Engineer: A glycine lies exposed among leucines on a helix of our target, a LuxR family two-component transcriptional regulator.

The target sequence is: MRILICEDSVLLREGLVRLLEHSGHEVSGAFADTAGVAEAVEQDRPDLCILDVRMPPTFTDEGIRLALDLRARHPQLPVLVLSQYVEERYASELISGQGGAFGYLLKDRVADVAEFVEAVGRIAGGATVLDPEVVAQLLTRRGKDARMDRLTARERTVLAVLAEGRSNQAIAAQLFLSEASVEKHITAIFQKLELDQDESGNRRVLAAIAHIQSAGAAAAPDAQQAPQTRQTGFTS

The starting 82-residue minibinder is: SQAVFEDFFKFIDDAIPNPREAKMVRELFIRDVAAEKDKREMNESEAELMIIAVFFKLVVLFNKYKSKGKLDEFRKKFGLPN

Computed backbone of the complex, before any changes:
Amino acid sequence: MRILICEDSVLLREGLVRLLEHSGHEVSGAFADTAGVAEAVEQDRPDLCILDVRMPPTFTDEGIRLALDLRARHPQLPVLVLSQYVEERYASELISGQGGAFGYLLKDRVADVAEFVEAVGRIAGGATVLDPEVVAQLLTRRGKDARMDRLTARERTVLAVLAEGRSNQAIAAQLFLSEASVEKHITAIFQKLELDQDESGNRRVLAAIAHIQSAGAAAAPDAQQAPQTRQTGFTS
Amino acid sequence: SQAVFEDFFKFIDDAIPNPREAKMVRELFIRDVAAEKDKREMNESEAELMIIAVFFKLVVLFNKYKSKGKLDEFRKKFGLPN
């Protein structure tokens, strides 16, 4: 099949060309950055694109943006994204899009050349192929979000005020609860978040971190994030 | 197989401008290809795939250590003399 490659590393790019040609494929284009790739896809109509995540000029997400653009313009075009590290945000964004004909692999996987070539063929055939490390990190994140879903609306309210660094007395006053009631809610929060076995004694800090992580970037007001970082000061 | 091997030799020299770093990667490539050839007999296609696999492994490791400024650790860990 005809394959287009976008990879800024000369060694990796030339190695990919040689591997794919040895496996009976044709490399229709090999690009060091994203410039002109969309036009090449329109003209050459490759059967699959292999894209690095981080490319010039910023080395951040240029390949992800190109992958999303190509799939929007060519919904049936198979795309394989290669990444040096697991980048959970980018993997999640691509996976939540259209199903099938998509791969997200770590560059380490390419050293297992037989498995890599097989994955290329499966993606071109319409499969979704994810690196096991990417899957493991996505499942770990989902596990934490599921724990937050166990909380009642009242428990989420108590946790939000607790995450602001307020005492149990201040929480009770703000929410018009007794201190005993606040203690009962906090105990339930710790049990539902599976923090009741924390030997470090910092369950309150861990619960606040879980709240902030569940709220995501959109709910990261500067006051709540900044005081948490300075006050926690430790990681044990 | 010899042609594939020599092509990757040239790629190393072209892609790594620092001569000391290029020499290090070439020496590892020679050593690791020889070690794989000693393990079993291979036909031409198997030998070419083995050479390609050795190359990718070395390039991925080299790039990881170089990006972290840790090429001295790379040299020490993978057994090159000074």

How do they meet?

Analyst: All structures and outcomes here are computed, with no experiment behind them. Binder helix 3 covers that glycine, target Gly15, and nearby leucines, while binder helix 1 meets target Glu14 and Arg18. Each trial is compared with the template, the best design so far.

Engineer: Is the Val60 to Lys variant a stronger predicted binder than the template?

Analyst: No, weaker. The helix 3 valine rests against target Asp108. Lysine could in principle pair with that acid, but the variant has no reliable pose to explain the loss.

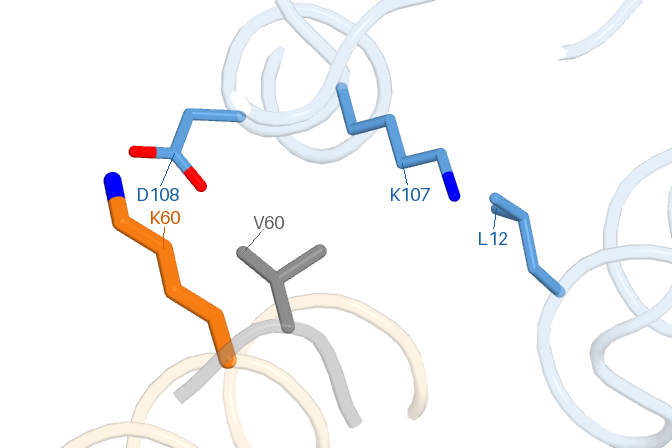
Binder Val60 (gray) to Lys (orange), with target Leu12, Lys107 and Asp108 in blue. These views use one predicted model apiece and draw its polar contacts as dashes; a bond that most other predictions lack is treated as absent in the text.

Engineer: Say we change Val60 to Thr. Gain, loss, or no real change?

Analyst: No real change in predicted binding. Threonine's valine-like shape may suit the space by target Asp108, though the pose is uncertain. Valine stays.

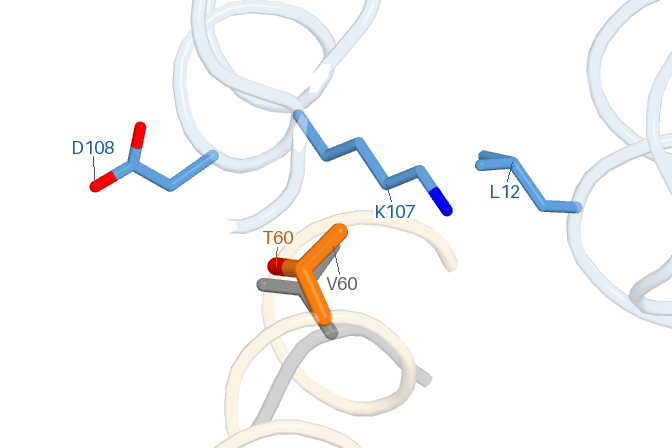
Val60 to Thr, with target Leu12, Lys107 and Asp108.

Engineer: Would Phe55 to Asp strengthen the modelled grip?

Analyst: No, it weakens it. This helix 3 ring covers target Leu11 and Gly15. A short, charged side chain probably suits that nonpolar patch poorly, although its placement is unresolved.

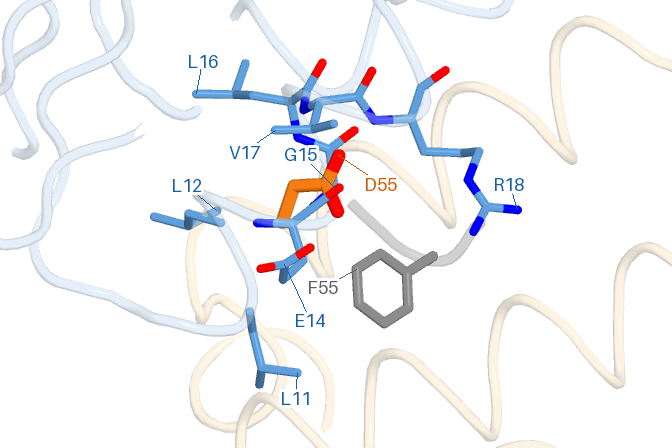
Phe55 to Asp, laid onto the template's pose, with target Leu11, Gly15 and Arg18.

Engineer: Can the Phe8 to Ser variant out-bind the template in the predictions?

Analyst: No, it ties. On helix 1, packing against target Arg18 gives way to a hydrogen bond with it, perhaps an even trade.

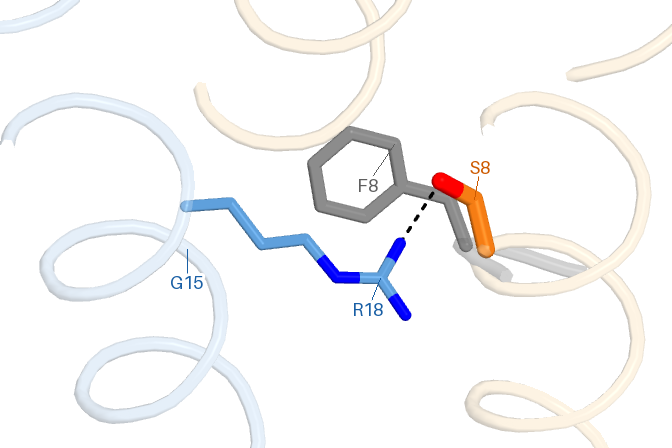
Phe8 to Ser, with target Gly15 and Arg18.

Engineer: Is Phe55 to Glu expected to give a stronger binder?

Analyst: No, weaker, and without a dependable pose. Glutamate reaches further than aspartate, but presumably it too cannot replace a ring over target Leu11 and Gly15.

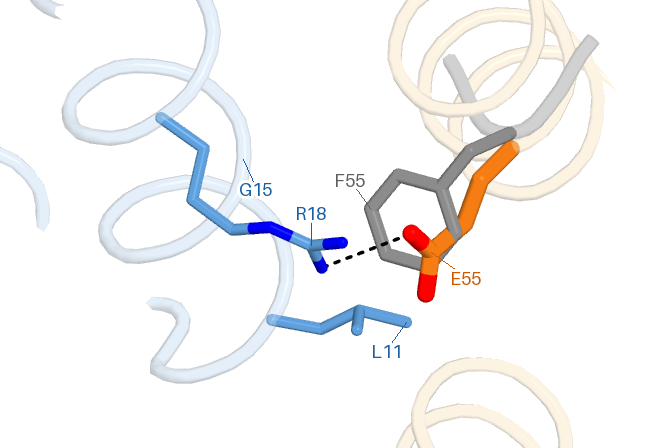
Phe55 to Glu, with target Leu11, Gly15 and Arg18.

Engineer: Suppose we mutate Asn63 to Thr. Gain, loss, or neither?

Analyst: Neither, as modelled. The helix 3 asparagine only grazes target Ser9 and Leu12, and threonine makes no lasting contact, so little seems at stake.

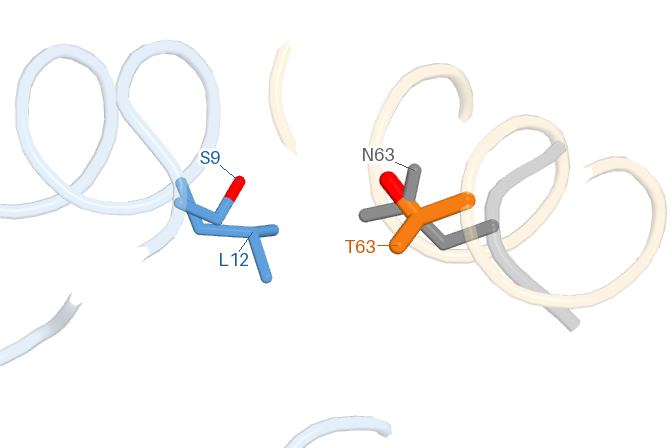
Asn63 to Thr, with target Ser9 and Leu12.

Engineer: Would Phe55 to Tyr tighten the predicted grip?

Analyst: Yes, it does. The ring still covers target Leu11 and Gly15, and now hydrogen-bonds to the Leu11 backbone. Glycine's lack of a side chain probably gives the hydroxyl room to approach. Tyr55 joins the template.

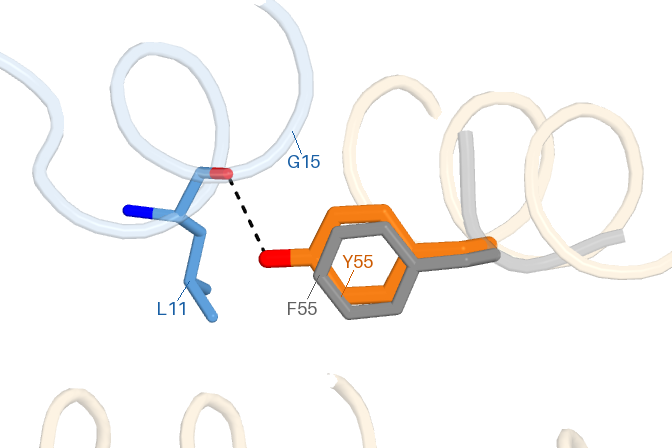
Phe55 to Tyr, with target Leu11 and Gly15.

Engineer: Can Phe56 to Ser beat this template's computed binding?

Analyst: No, it falls far short. The helix 3 phenylalanine sits among target Leu12, Gly15, Leu16, Leu19 and Val110. Small, polar serine likely leaves that hydrophobic hollow empty, though no trustworthy pose emerges.

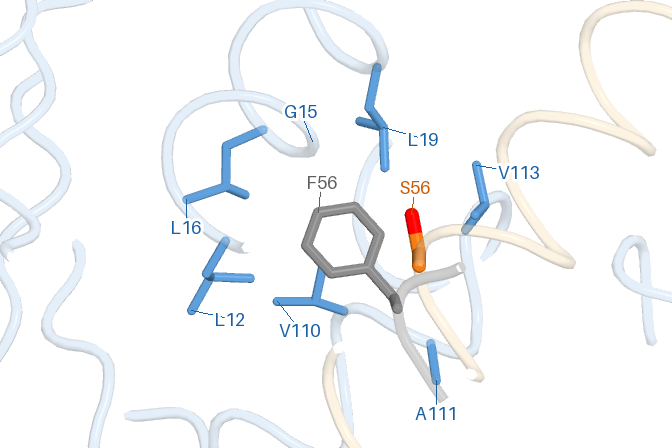
Phe56 to Ser, with target Leu12, Gly15, Leu16, Leu19 and Val110.

Engineer: Is the Val4 to Glu variant predicted to bind more strongly?

Analyst: No, more weakly. Either residue on helix 1 merely brushes target Arg18, and no salt bridge forms. Binder Val60 and Lys64 lose their packing against target Lys107 and Gln84, but the local contacts don't explain why.

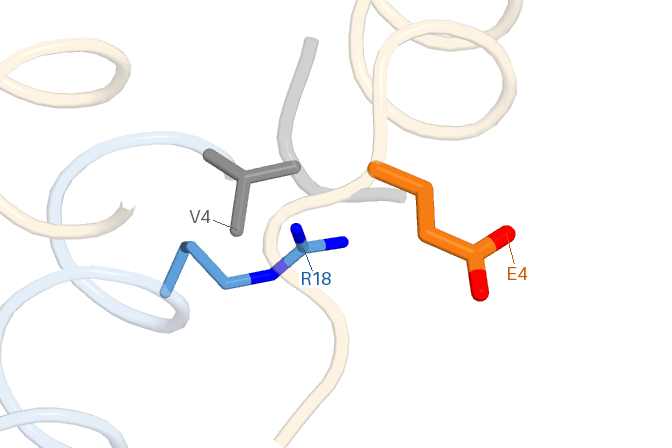
Val4 to Glu, with target Arg18.

Engineer: Say we introduce Val59 to Trp. Gain, loss, or no real change?

Analyst: A predicted loss. This helix 3 position keeps target Leu11 and Leu12 and adds Lys107. However, binder Ala15, Ile16 and Tyr55 come away from target Val10, Leu11 and Gly15 respectively, suggesting the bulky ring props the interface open.

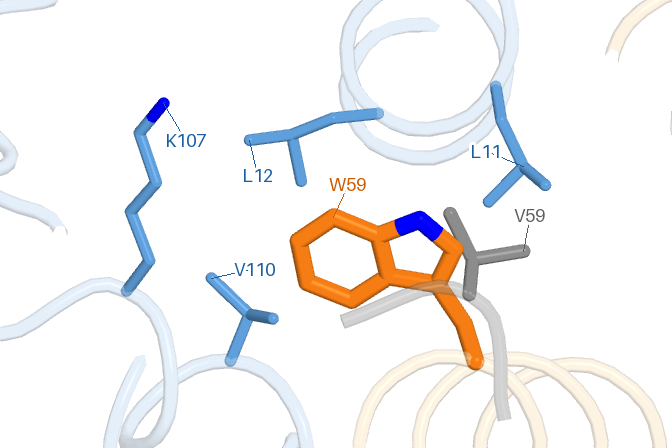
Val59 to Trp, with target Leu11, Leu12 and Lys107.

Engineer: Would the binder's Phe11 to Ile strengthen its modelled hold?

Analyst: Yes, greatly. On helix 1, phenylalanine lies against target Glu14, whereas isoleucine also reaches target Leu11 and Arg18. Binder Phe62 gains target Leu11 too, though binder Leu49 and Ala53 lose contacts. The smaller, branched side chain may let the helices seat better. Ile11 is carried forward.

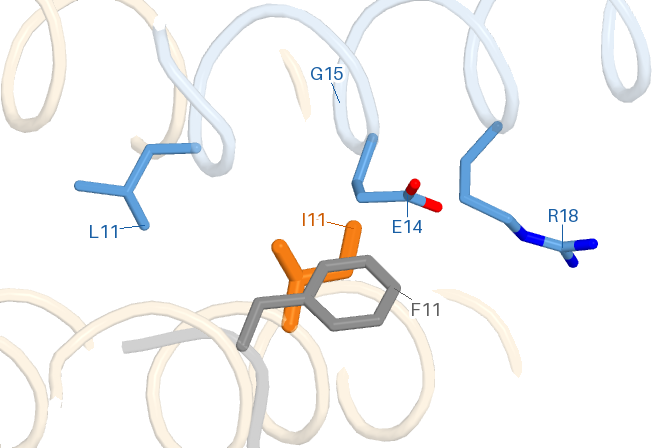
Binder Phe11 to Ile, with target Leu11, Glu14 and Arg18.

Engineer: Can the Tyr55 to Thr variant out-bind the template, as predicted?

Analyst: No, it falls far behind. Tyrosine covers target Gly15 and bonds to the target Leu11 backbone. Threonine is probably too short for either job, although its pose is uncertain.

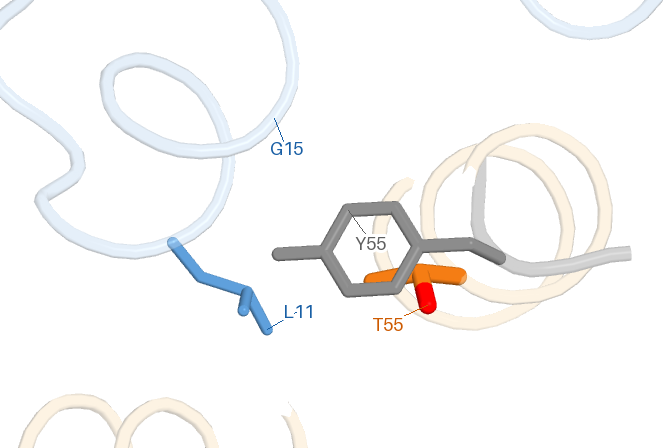
Tyr55 to Thr, with target Leu11 and Gly15.

Engineer: Is the Asp7 to Glu variant a stronger computed binder?

Analyst: No, equivalent. The helix 1 aspartate forms a salt bridge with target Arg18, which glutamate only skims. That pairing apparently contributes little, perhaps because water competes for both charges.

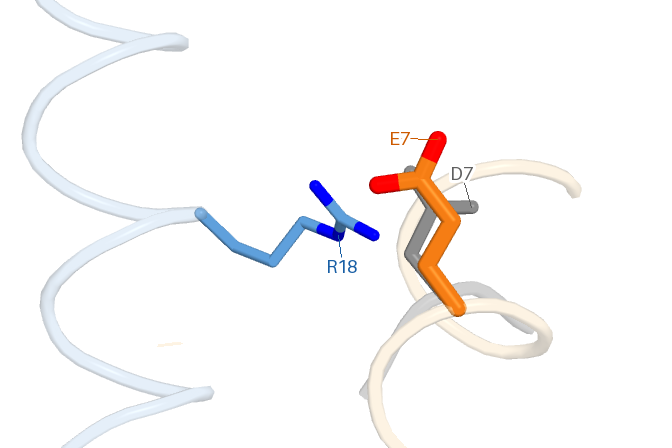
Asp7 to Glu, with target Arg18.

Engineer: Take the mutation Phe56 to Leu. Gain, loss, or neither?

Analyst: A gain in predicted binding. Leucine keeps target Gly15, Leu19 and Val110 while giving up Leu12, Leu16 and Ala111. Meanwhile, binder Ser45 hydrogen-bonds to target His22, and binder Leu49 leans on that histidine. A smaller side chain that stays hydrophobic may let helix 3 settle better. Leu56 enters the template.

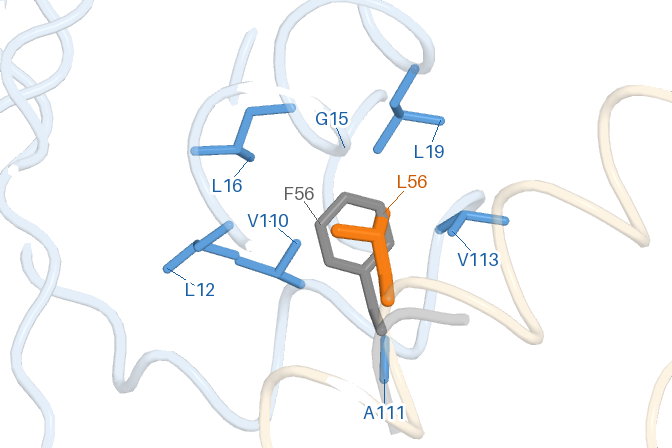
Phe56 to Leu, with target Leu12, Gly15, Leu16, Leu19 and Val110.

Engineer: Would Phe62 to Tyr improve the expected grip?

Analyst: No, it stays roughly where it was. Either ring on helix 3 touches target Leu11, and the hydroxyl finds no target partner.

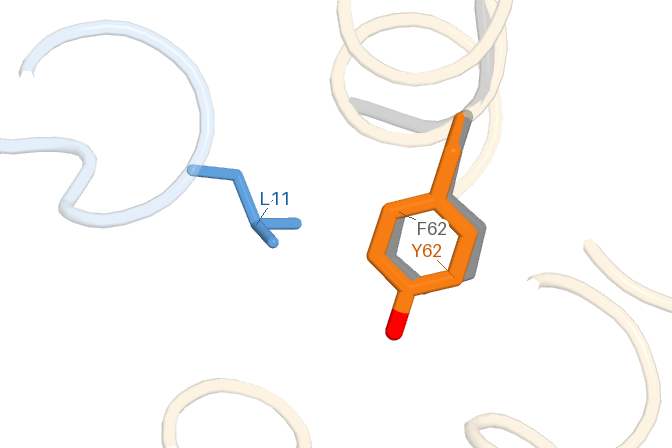
Phe62 to Tyr, with target Leu11.

Engineer: Can Tyr55 to Ser surpass the template's modelled binding?

Analyst: No, it falls short by a wide margin. Serine has no stable contact with the target. Losing the backbone hydrogen bond and the cover over target Leu11 and Gly15 probably explains the drop.

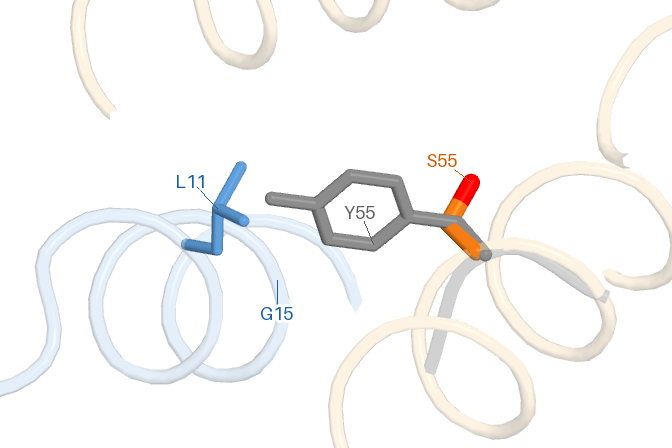
Tyr55 to Ser, with target Leu11 and Gly15.

Engineer: Is the Lys64 to His variant a stronger predicted binder?

Analyst: No, about equal. The helix 3 lysine touches target Gln84 and forms a salt bridge with Asp108. Histidine trades that bridge for a hydrogen bond to target Gln84 and packing against Tyr85, which may compensate. Lysine stays.

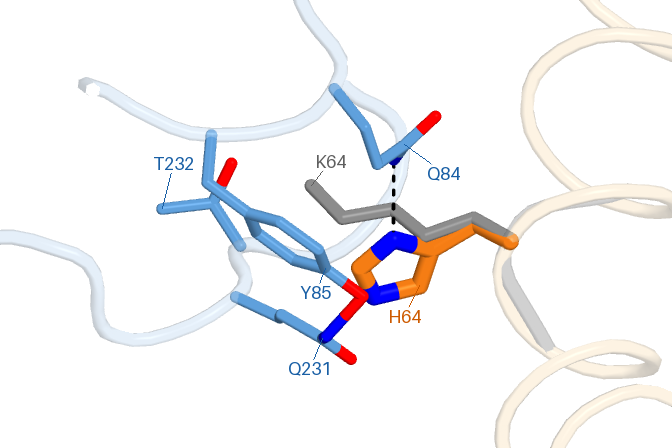
Lys64 to His, with the template laid onto the new pose, beside target Gln84 and Tyr85.

Engineer: Which design comes out best overall?

Analyst: The one combining Phe11 to Ile, Phe55 to Tyr and Phe56 to Leu. It is predicted to bind far better than the start, with a confidently modelled interface.

Its sequence is: SQAVFEDFFKIIDDAIPNPREAKMVRELFIRDVAAEKDKREMNESEAELMIIAVYLKLVVLFNKYKSKGKLDEFRKKFGLPN

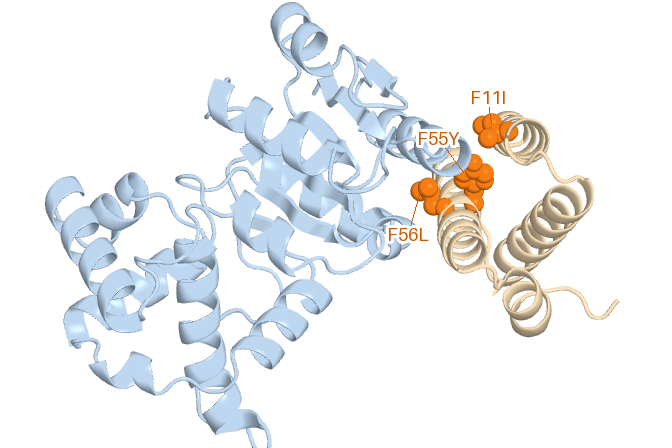
The final complex, with the target pale blue, the binder pale orange and the side chains that differ from the start as orange spheres.

Engineer: What does this target want from a binder?

Analyst: The predictions favor well-fitted, largely nonpolar cover over target Leu11, Gly15 and Leu19. Binder position 55 does best with a ring, especially tyrosine with its hydrogen bond to the target backbone. Position 56 needs a hydrophobic side chain, with leucine ahead of phenylalanine, and position 11 strongly prefers isoleucine to phenylalanine. Around that core, binder Ser45, Leu49 and Ile52 meet target His22, while binder positions 7, 8, 62, 63 and 64 tolerate the substitutions tried.

The predictions argue against acidic or small polar residues at binder position 55, serine at 56, tryptophan at 59, lysine at 60 and glutamate at 4.